The target is the ubiquitin-like domain-containing protein from Trypanosoma.

Target sequence: MTEGAAAQKITLRLTAKAGITETLPNMNCDPGETLGQVQARIKKKLKRPVLYLFVMRGSEGFIPTPDQTLESLLHAYAESDGQRELSIAVSTGIFHG

Starting antibody Fv, numbered sequentially along each chain: VH: EVQLVESGGGLVQPGGSLRLSCAASGYTSDTDVFNWVRQAPGKGLEWVGRIFPYEDMKQYSGKFKGRFTISADTSKNTAYLQMNSLRAEDTAVYYCARDTLIGDTYFSVWGQGTLVTVSS VL: DIQMTQSPSSLSASVGDRVTITCRSSQSLLFLGNINILEWYQQKPGKAPKLLIYKASTLQSGVPSRFSGSGSGTDFTLTISSLQPEDFATYYCFQGLYTPATFGQGTKVEIK

Backbone model:
């Protein structure tokens, strides 16, 4: 058994969409972290009451349920599996209620 | 008052293509979101997808497997649904519905619908 | 995908009856811990749907007060307190946040 017991991290490439002017550096996250946990971290860092995360595949955006893990999203939506990266758009707009 | 008018429906053979248009008139803005919703005869409502024209972003139901493409021309305040490789089960009334990405609702304005019939 | 299951699929009622329609989602629709992203639509034959209720319980402008919505999380209810002749229609619940957006299968309300 090798030291591979620790899961390889997933890089989130963040881009700004409607209402976001901040610089959004990449995040390196554990593959078992959920999208909801990522959302909460970004929301806290930007100090915004409402944020939407879109998992992006080209110009196509998906809002998955928050309980999905980053590993499951990588397998579902990644454009390239060699880099273990997800493209995530961060926006304040889709619903403001 | 915003109004939506769909066009482009009609009779096509299986395997054919059609492009539906949804023209918006009245007040429009760069926060507009256009949706396509369809309804097969005697069946329920089914979301097809939507486009955020000023965000260069689209969302689709995976049911259509890349056969349907949504686009927009912001200079004409018009959204489009390109349907390719049409099948009999695609026979439906296709509605355009609109809202804003800063609002509280998803389909506050609807067009009248346009019928697409896929039949030999 | 989030499945939206309505009950009943159809019902018969008389003018003046109280009508209750339920919608159950396969996942919680409670966004950010406090906003239920659930809508109700009415559709009459040959017409486009019409929005009745959004955010589970907020009445759309111009909709009669006999319509009300309630519920949270996964279980939601549309109530018509005193059914009128113009209320015979099909009713749909809807979630539009999570991709793909999904409708319930509909509940047809018919005259007894």
């Amino acid at each position: 058994m090798t030291e591979g017991a620790a899961a390889q991290k997933i890089t989130l490439r963040l881009t700004a969409k409607a209402g976001i002017t901040e610089t959004l550096p990449n995040m390196n996250c554990d593959p078992g972290e959920t999208l909801g946990q990522v959302q909460a971290r970004i929301k806290k860092k930007l100090k915004r009451p409402v944020l939407y995360l879109f998992v992006m595949r080209g110009s196509e955006g998906f809002i998955p349920t928050p309980d999905q893990t980053l590993e499951s999203l990588l397998h579902a939506y990644a454009e390239s599996d060699g880099q273990r990266e997800l493209s995530i758009a961060v926006s304040t707009g889709i619903f403001h209620g | 008052e915003v109004q939506l008018v769909e066009s482009g429906g009609g009779l096509v053979q299986p395997g054919g293509s059609l492009r539906l248009s949804c023209a918006a008139s009245g007040y429009t803005s760069d926060t507009d979101v256009f949706n396509w919703v369809r309804q097969a005869p005697g069946k329920g409502l089914e979301w097809v997808g939507r486009i955020f024209p000023y965000e260069d972003m689209k969302q689709y139901s995976g049911k259509f497997k890349g056969r349907f493409t949504i686009s927009a021309d912001t200079s004409k305040n018009t959204a489009y649904l390109q349907m390719n490789s049409l099948r009999a089960e695609d026979t439906a009334v296709y509605y355009c519905a609109r809202d804003t990405l800063i609002g509280d609702t998803y389909f506050s304005v609807w067009g009248q619908g346009t019928l697409v019939t896929v039949s030999s | 995908d989030i499945q939206m299951t309505q009950s009943p699929s159809s019902l018969s009622a008389s003018v003046g009856d109280r009508v209750t329609i339920t919608c159950r989602s396969s996942q919680s629709l409670l966004f950010l811990g406090n906003i239920n992203i659930l809508e109700w639509y009415q559709q009459k034959p040959g017409k486009a749907p019409k929005l009745l209720i959004y955010k589970a319980s907020t009445l759309q402008s111009g909709v009669p007060s006999r319509f009300s919505g309630s519920g949270s999380g996964t279980d939601f209810t549309l109530t018509i307190s005193s059914l009128q002749p113009e209320d015979f229609a099909t009713y749909y619940c809807f979630q539009g946040l999570y991709t793909p957006a999904t409708f319930g299968q509909g509940t047809k309300v018919e005259i007894k």

All structures and binding effects described here are computed predictions, and none has been measured.

Would you expect heavy-chain Glu55Thr to help this antibody engage the target?

No, it should hinder engagement severely. In CDR-H2, Glu55 hydrogen-bonds to target Lys17 through its backbone, and it both rests against target Ala18 and bonds to that residue's backbone. The threonine variant cannot be placed reliably on the target, perhaps because the shorter side chain lacks glutamate's reach. The starting design remains the parent, meaning the best design so far, on which the next step builds.

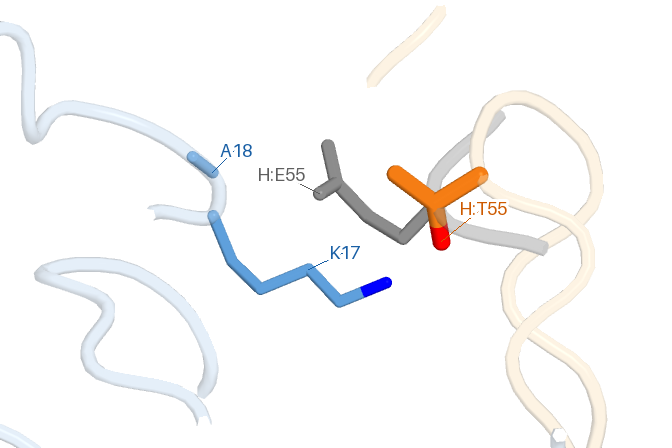
Heavy-chain Glu55Thr is overlaid on the parent's pose beside target Lys17 and Ala18, with the old side chain gray, the new one orange and target residues blue. Each close-up shows one of several predicted models, with close polar atoms joined by dashes; the discussion ignores those that don't recur across predictions.

Would a variant with light-chain Phe31Met and Tyr98Ala bind better or worse than the parent?

Far worse, by prediction. In the parent, Phe31 of CDR-L1 lies against target Tyr52, while Tyr98 of CDR-L3 covers target Ile63, Pro64, Thr65 and Pro66. Without the two rings, no dependable binding arrangement emerges. Lost aromatic packing is a likely cause, though the blame cannot be divided between the mutations.

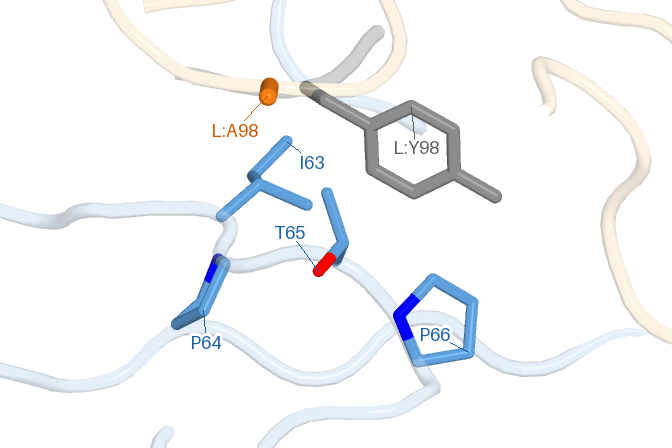
Light-chain Tyr98Ala is shown with target Ile63, Pro64, Thr65 and Pro66.

Is the antibody improved by light-chain Lys55Tyr?

It appears not; predicted binding worsens sharply. This CDR-L2 lysine only grazes target Phe95, yet replacing its flexible, charged side chain with a bulky ring leaves the complex without a trustworthy pose. So faint a contact does not explain so large a loss.

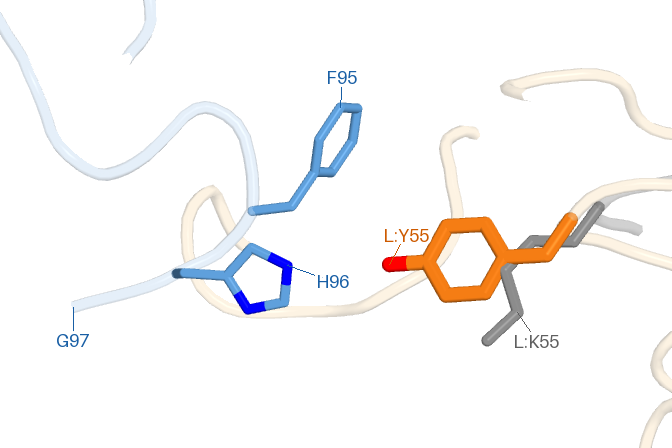
Light-chain Lys55Tyr is shown with target Phe95, His96 and Gly97.

Would you expect heavy-chain Phe107Gln to help engagement?

Yes, it should help, and this variant becomes the parent. Neither residue at this CDR-H3 position holds a lasting contact with the target, but the antibody settles differently. Heavy-chain Phe52 now meets target Phe95, and light-chain Gln27 and Leu32 reach target Thr65 and Lys43, respectively. Meanwhile, heavy-chain Leu101 gives up its packing against target Gly93 and its backbone bond with Ile94, and light-chain Ile37 leaves target Phe95. The benefit seems indirect, possibly arising from how the loop sits once a polar side chain replaces the ring.

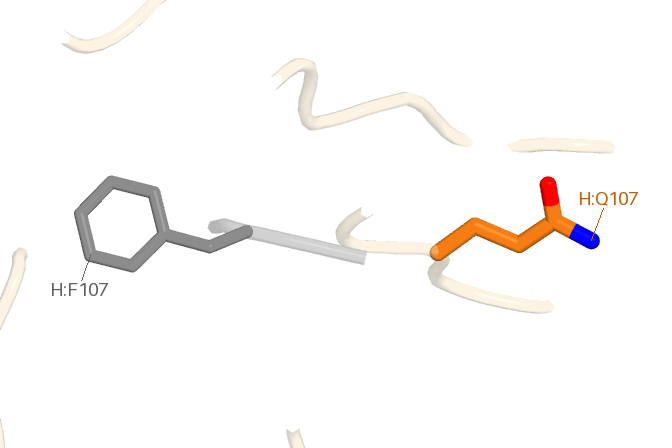
Heavy-chain Phe107Gln is shown with the earlier antibody overlaid on the new pose.

Would the heavy-chain Met57Phe variant bind better or worse than the parent?

Much worse, in the prediction. Met57 in CDR-H2 nestles against target Phe54, Met56 and Gly61. Phenylalanine keeps the first two partners, but the light chain loses its new contacts with target Thr65 and Lys43. The ring is suitably hydrophobic for this patch, so the trouble may be its rigid bulk, which could disturb how the antibody is seated.

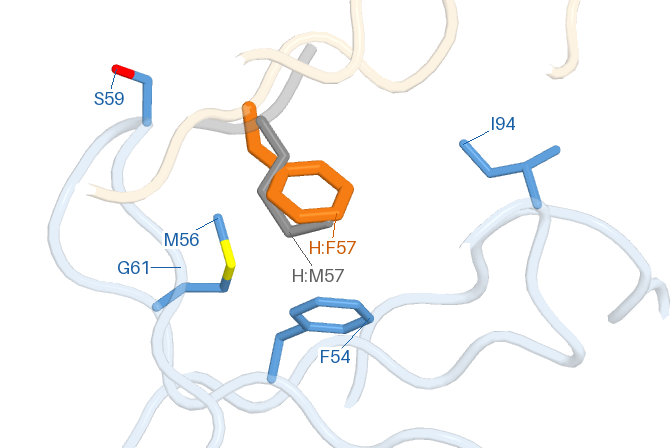
Heavy-chain Met57Phe is shown among target Phe54, Met56, Ser59, Gly61 and Ile94.

Is the antibody improved by heavy-chain Asp56Glu together with light-chain Leu97Met?

It appears not; modelled binding falls steeply. Asp56 in CDR-H2 skims target Lys17 and Ser59, and glutamate skims only Ser59. Leu97 in CDR-L3 contacts target Tyr52, Ile63 and Phe95, whereas methionine retains just Tyr52. A new hydrogen bond from heavy-chain Glu55 to target Ser91 does not compensate. Branched leucine may fill this hydrophobic junction better, but neither mutation is tested alone.

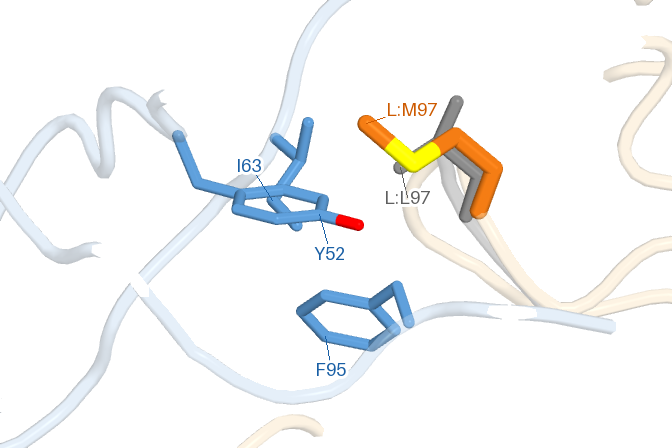
Light-chain Leu97Met is shown with target Tyr52, Ile63 and Phe95.

Would you expect heavy-chain Ser108Tyr and light-chain Ile37Ser to help engagement?

Yes, the pair should help, and both are carried forward. Ser108 in CDR-H3 has no stable target partner, while the longer tyrosine lies against target His96 and hydrogen-bonds to it. Heavy-chain Asp99 also gains contact with that histidine. In CDR-L1, the change to serine reduces packing against target Gly97 to a light touch. An aromatic ring with a hydroxyl suits histidine and may explain the gain, although the credit belongs to the pair.

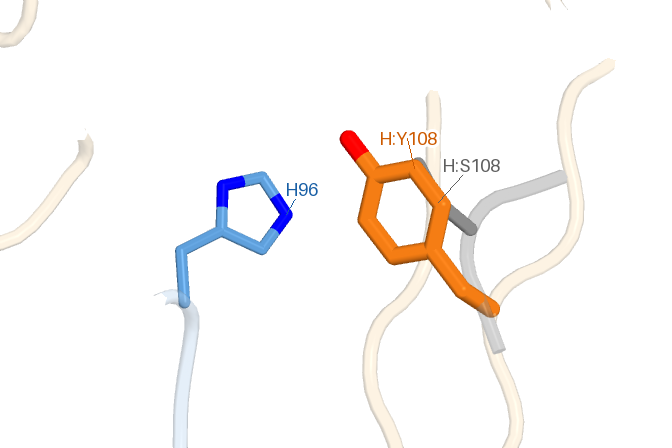
Heavy-chain Ser108Tyr is shown beside target His96.

Would a variant with light-chain Ser37Asp and Tyr98Phe bind better or worse than the parent?

Worse, as computed. Phenylalanine preserves tyrosine's packing along target Ile63 to Pro66, while aspartate loses serine's faint touch on target Gly97. Elsewhere, heavy-chain Tyr108 parts from target His96, and light-chain Leu32 trades target Val50 for Gly36. New contacts from heavy-chain Thr31 to target His96 and heavy-chain Met57 to target Ile94 do not make up the difference. Either the added charge or the missing hydroxyl could be responsible.

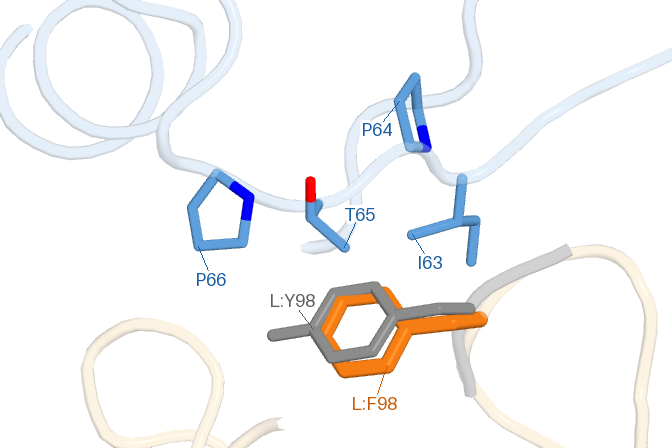
Light-chain Tyr98Phe is shown along target Ile63, Pro64, Thr65 and Pro66.

Is the antibody improved by light-chain Phe31Tyr?

It appears not; predicted binding worsens. The ring still rests against target Tyr52, and its new hydroxyl bonds to the backbone of target Leu53. The light chain also gains contacts with target Val50 and Gly97, but heavy-chain Tyr108 loses its hydrogen bond to target His96. That loss, or the cost of stripping water from the hydroxyl, may outweigh the additions.

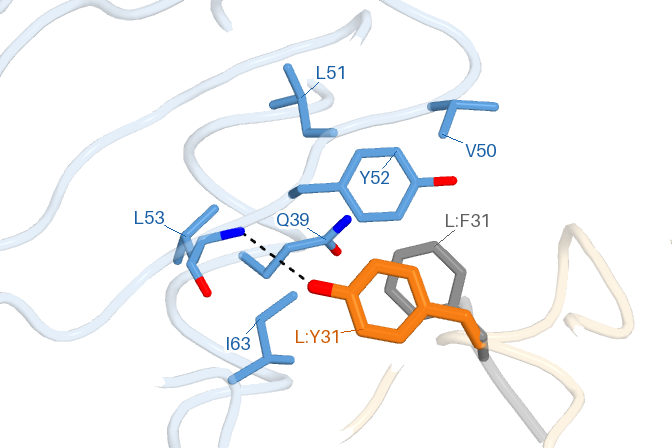
Light-chain Phe31Tyr is shown with nearby target residues, including Val50, Tyr52 and Leu53.

Would you expect heavy-chain Met57Ile to help engagement?

Yes, it should help, and Ile57 joins the parent. Isoleucine keeps the packing against target Phe54 and Met56 and lets go of Gly61. Phenylalanine does the same with the opposite result, so shape probably matters: a compact, branched side chain may fit where a ring cannot. Heavy-chain Glu55 also gains a hydrogen bond to target Ser91, though that bond appears in the rejected Asp56Glu and Leu97Met variant too.

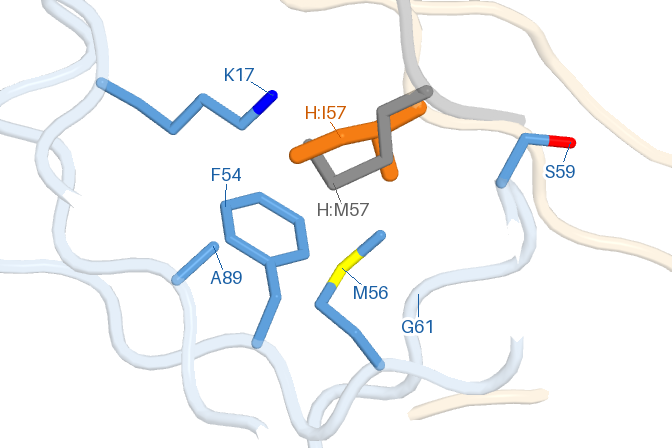
Heavy-chain Met57Ile is shown among target Lys17, Phe54, Met56, Ser59, Gly61 and Ala89.

Would the light-chain Gly96Ala variant bind better or worse than the parent?

Worse, according to the prediction. This CDR-L3 glycine brushes target Gly97, whereas alanine brushes target Phe95, and light-chain Ser37 settles against Gly97. These small changes offer no clear explanation. The loop may need glycine's backbone freedom or lack room for a methyl group.

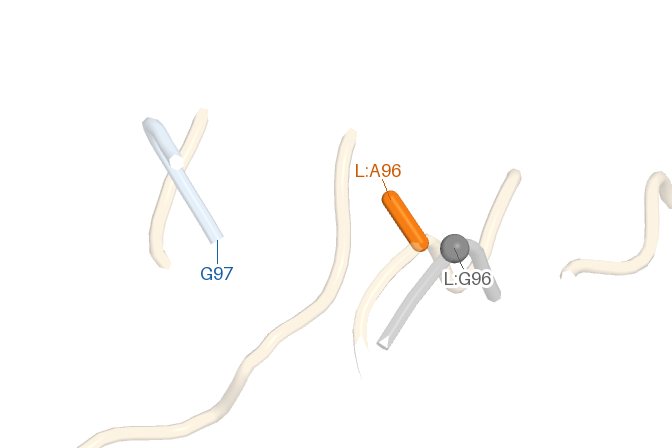
Light-chain Gly96Ala is shown near target Gly97.

Is the antibody improved by heavy-chain Asp56Gln?

It appears not; predicted binding hardly changes, and the parent keeps aspartate. Both side chains make only glancing contact with target Ser59, which suggests that the negative charge here contributes little.

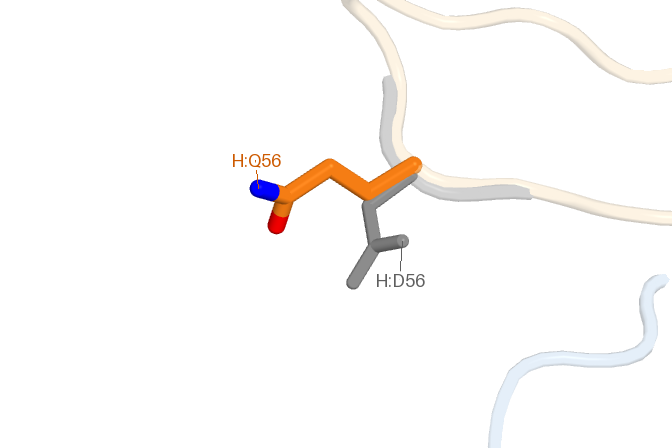
Heavy-chain Asp56Gln is shown with no target residue near enough to draw.

Would you expect heavy-chain Thr31Asn and light-chain Glu39Arg to help engagement?

No, modelled engagement seems unaffected, so neither is kept. In CDR-H1, asparagine turns a slight touch on target Ile94 into packing. In CDR-L1, arginine maintains glutamate's contact with target Gly97 and adds a hydrogen bond to the backbone of His96. Heavy-chain Tyr106 also bonds to that histidine, but heavy-chain Lys65 comes close to target Arg57. Repulsion between those positive charges may offset the gains.

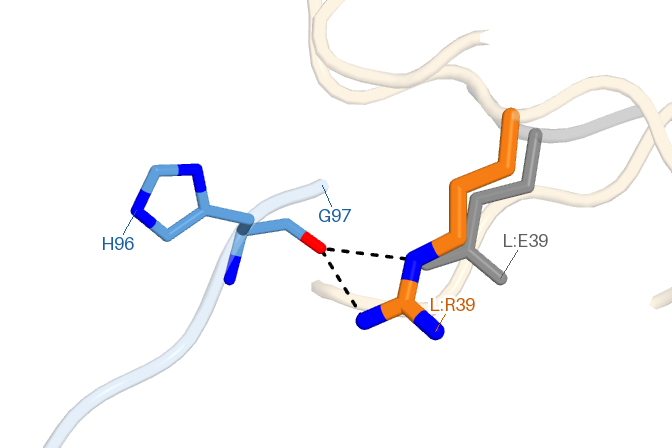
Light-chain Glu39Arg is shown with target His96 and Gly97.

Would the heavy-chain Tyr106Phe variant bind better or worse than the parent?

Neither; it is expected to bind about as well, and tyrosine stays. Tyr106 in CDR-H3 leans on target Ile94 and His96, while phenylalanine keeps only His96. The hydroxyl and the extra contact both seem dispensable.

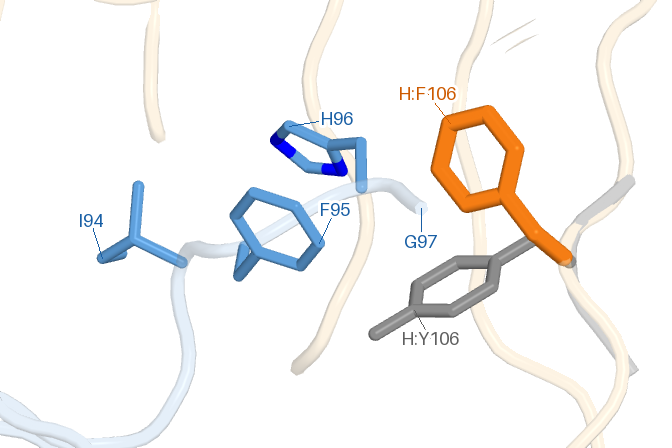
Heavy-chain Tyr106Phe is shown beside target Ile94, Phe95, His96 and Gly97.

Is the antibody improved by light-chain Thr99Ala?

It appears not; predicted binding becomes far weaker. Thr99 in CDR-L3 sits against target Phe62 and holds the backbone of target Ile63 through both its own backbone and its hydroxyl. The alanine variant has no convincing placement on the target. Since alanine could in principle still pair backbones, threonine's hydroxyl and packing probably secure this attachment.

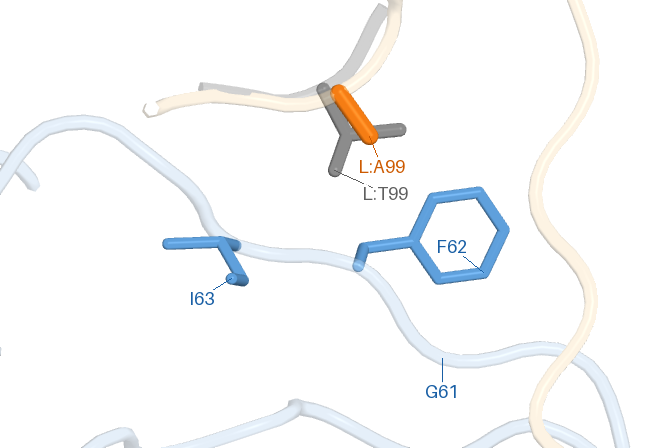
Light-chain Thr99Ala is overlaid on the parent's pose beside target Gly61, Phe62 and Ile63.

Would you expect light-chain Leu32Met to help engagement?

No, computed engagement stays much the same, and leucine is retained. In CDR-L1 it contacts target Gln39 and Val50; methionine keeps both and extends to target Lys43. This site seems to accept either hydrophobic shape without rewarding the longer reach.

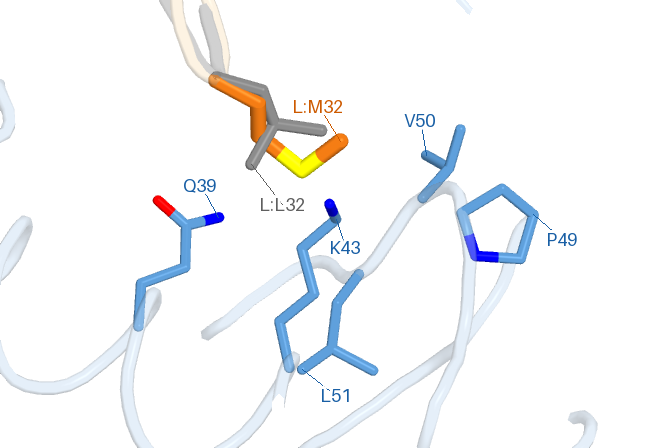
Light-chain Leu32Met is shown with nearby target residues, including Gln39, Lys43 and Val50.

Would the light-chain Tyr54Met variant bind better or worse than the parent?

Neither; the prediction is about level, so the parent stands. Tyrosine and methionine at this framework position both just graze target His96, suggesting that the interface depends little on this ring.

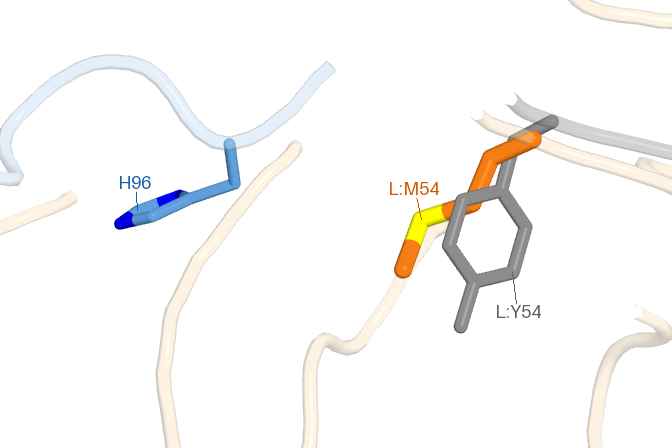
Light-chain Tyr54Met is shown near target His96.

Which design comes out best across these steps?

It is the one carrying heavy-chain Met57Ile, Phe107Gln and Ser108Tyr with light-chain Ile37Ser. It is predicted to bind far better than the starting antibody, and its interface is modelled with confidence.

Final sequence: VH: EVQLVESGGGLVQPGGSLRLSCAASGYTSDTDVFNWVRQAPGKGLEWVGRIFPYEDIKQYSGKFKGRFTISADTSKNTAYLQMNSLRAEDTAVYYCARDTLIGDTYQYVWGQGTLVTVSS VL: DIQMTQSPSSLSASVGDRVTITCRSSQSLLFLGNINSLEWYQQKPGKAPKLLIYKASTLQSGVPSRFSGSGSGTDFTLTISSLQPEDFATYYCFQGLYTPATFGQGTKVEIK

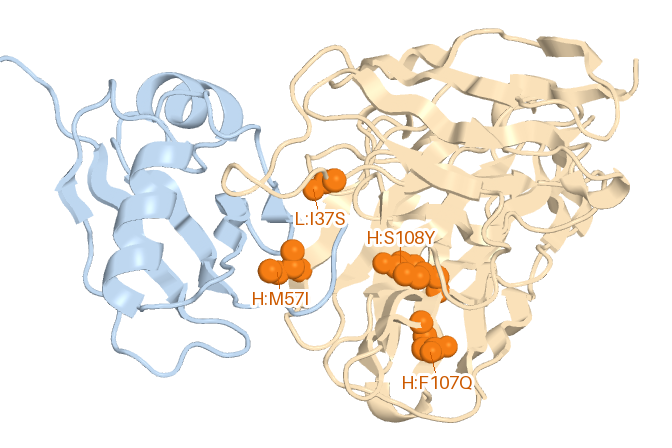
The whole final complex is shown with the target pale blue, the antibody pale orange and the side chains that differ from the start as orange spheres.

What does this target want from a binder?

In CDR-H2, the predictions favor a compact hydrophobic residue at heavy-chain 57 against target Phe54 and Met56, with isoleucine ahead of methionine and phenylalanine far behind. They also favor the reach of heavy-chain Glu55 toward target Ala18 and Ser91, while nearby heavy-chain Lys58 pairs its backbone with target Ser59 and Gly61.

On the light chain, they favor Thr99 bonded to the backbone of target Ile63, a glycine at 96, and phenylalanine over tyrosine at 31 against target Tyr52. Paired mutations suggest, less firmly, keeping Leu97 against target Tyr52 and Ile63, and Tyr98 along target Ile63 to Pro66.

Around the target's tail, from Ile94 to Gly97, the preferred combination is heavy-chain Tyr108 against His96 with a small serine at light-chain 37. Glutamine at heavy-chain 107 appears to help indirectly. Heavy-chain 56 and 106 and light-chain 32 and 54 tolerate the single mutations tried, without gain.

The predictions argue against shortening heavy-chain Glu55 or light-chain Thr99, and against placing aromatic rings at heavy-chain 57 or light-chain 55. They also caution against judging a mutation by its added hydrogen bonds alone, since several variants gain them without any improvement in predicted binding.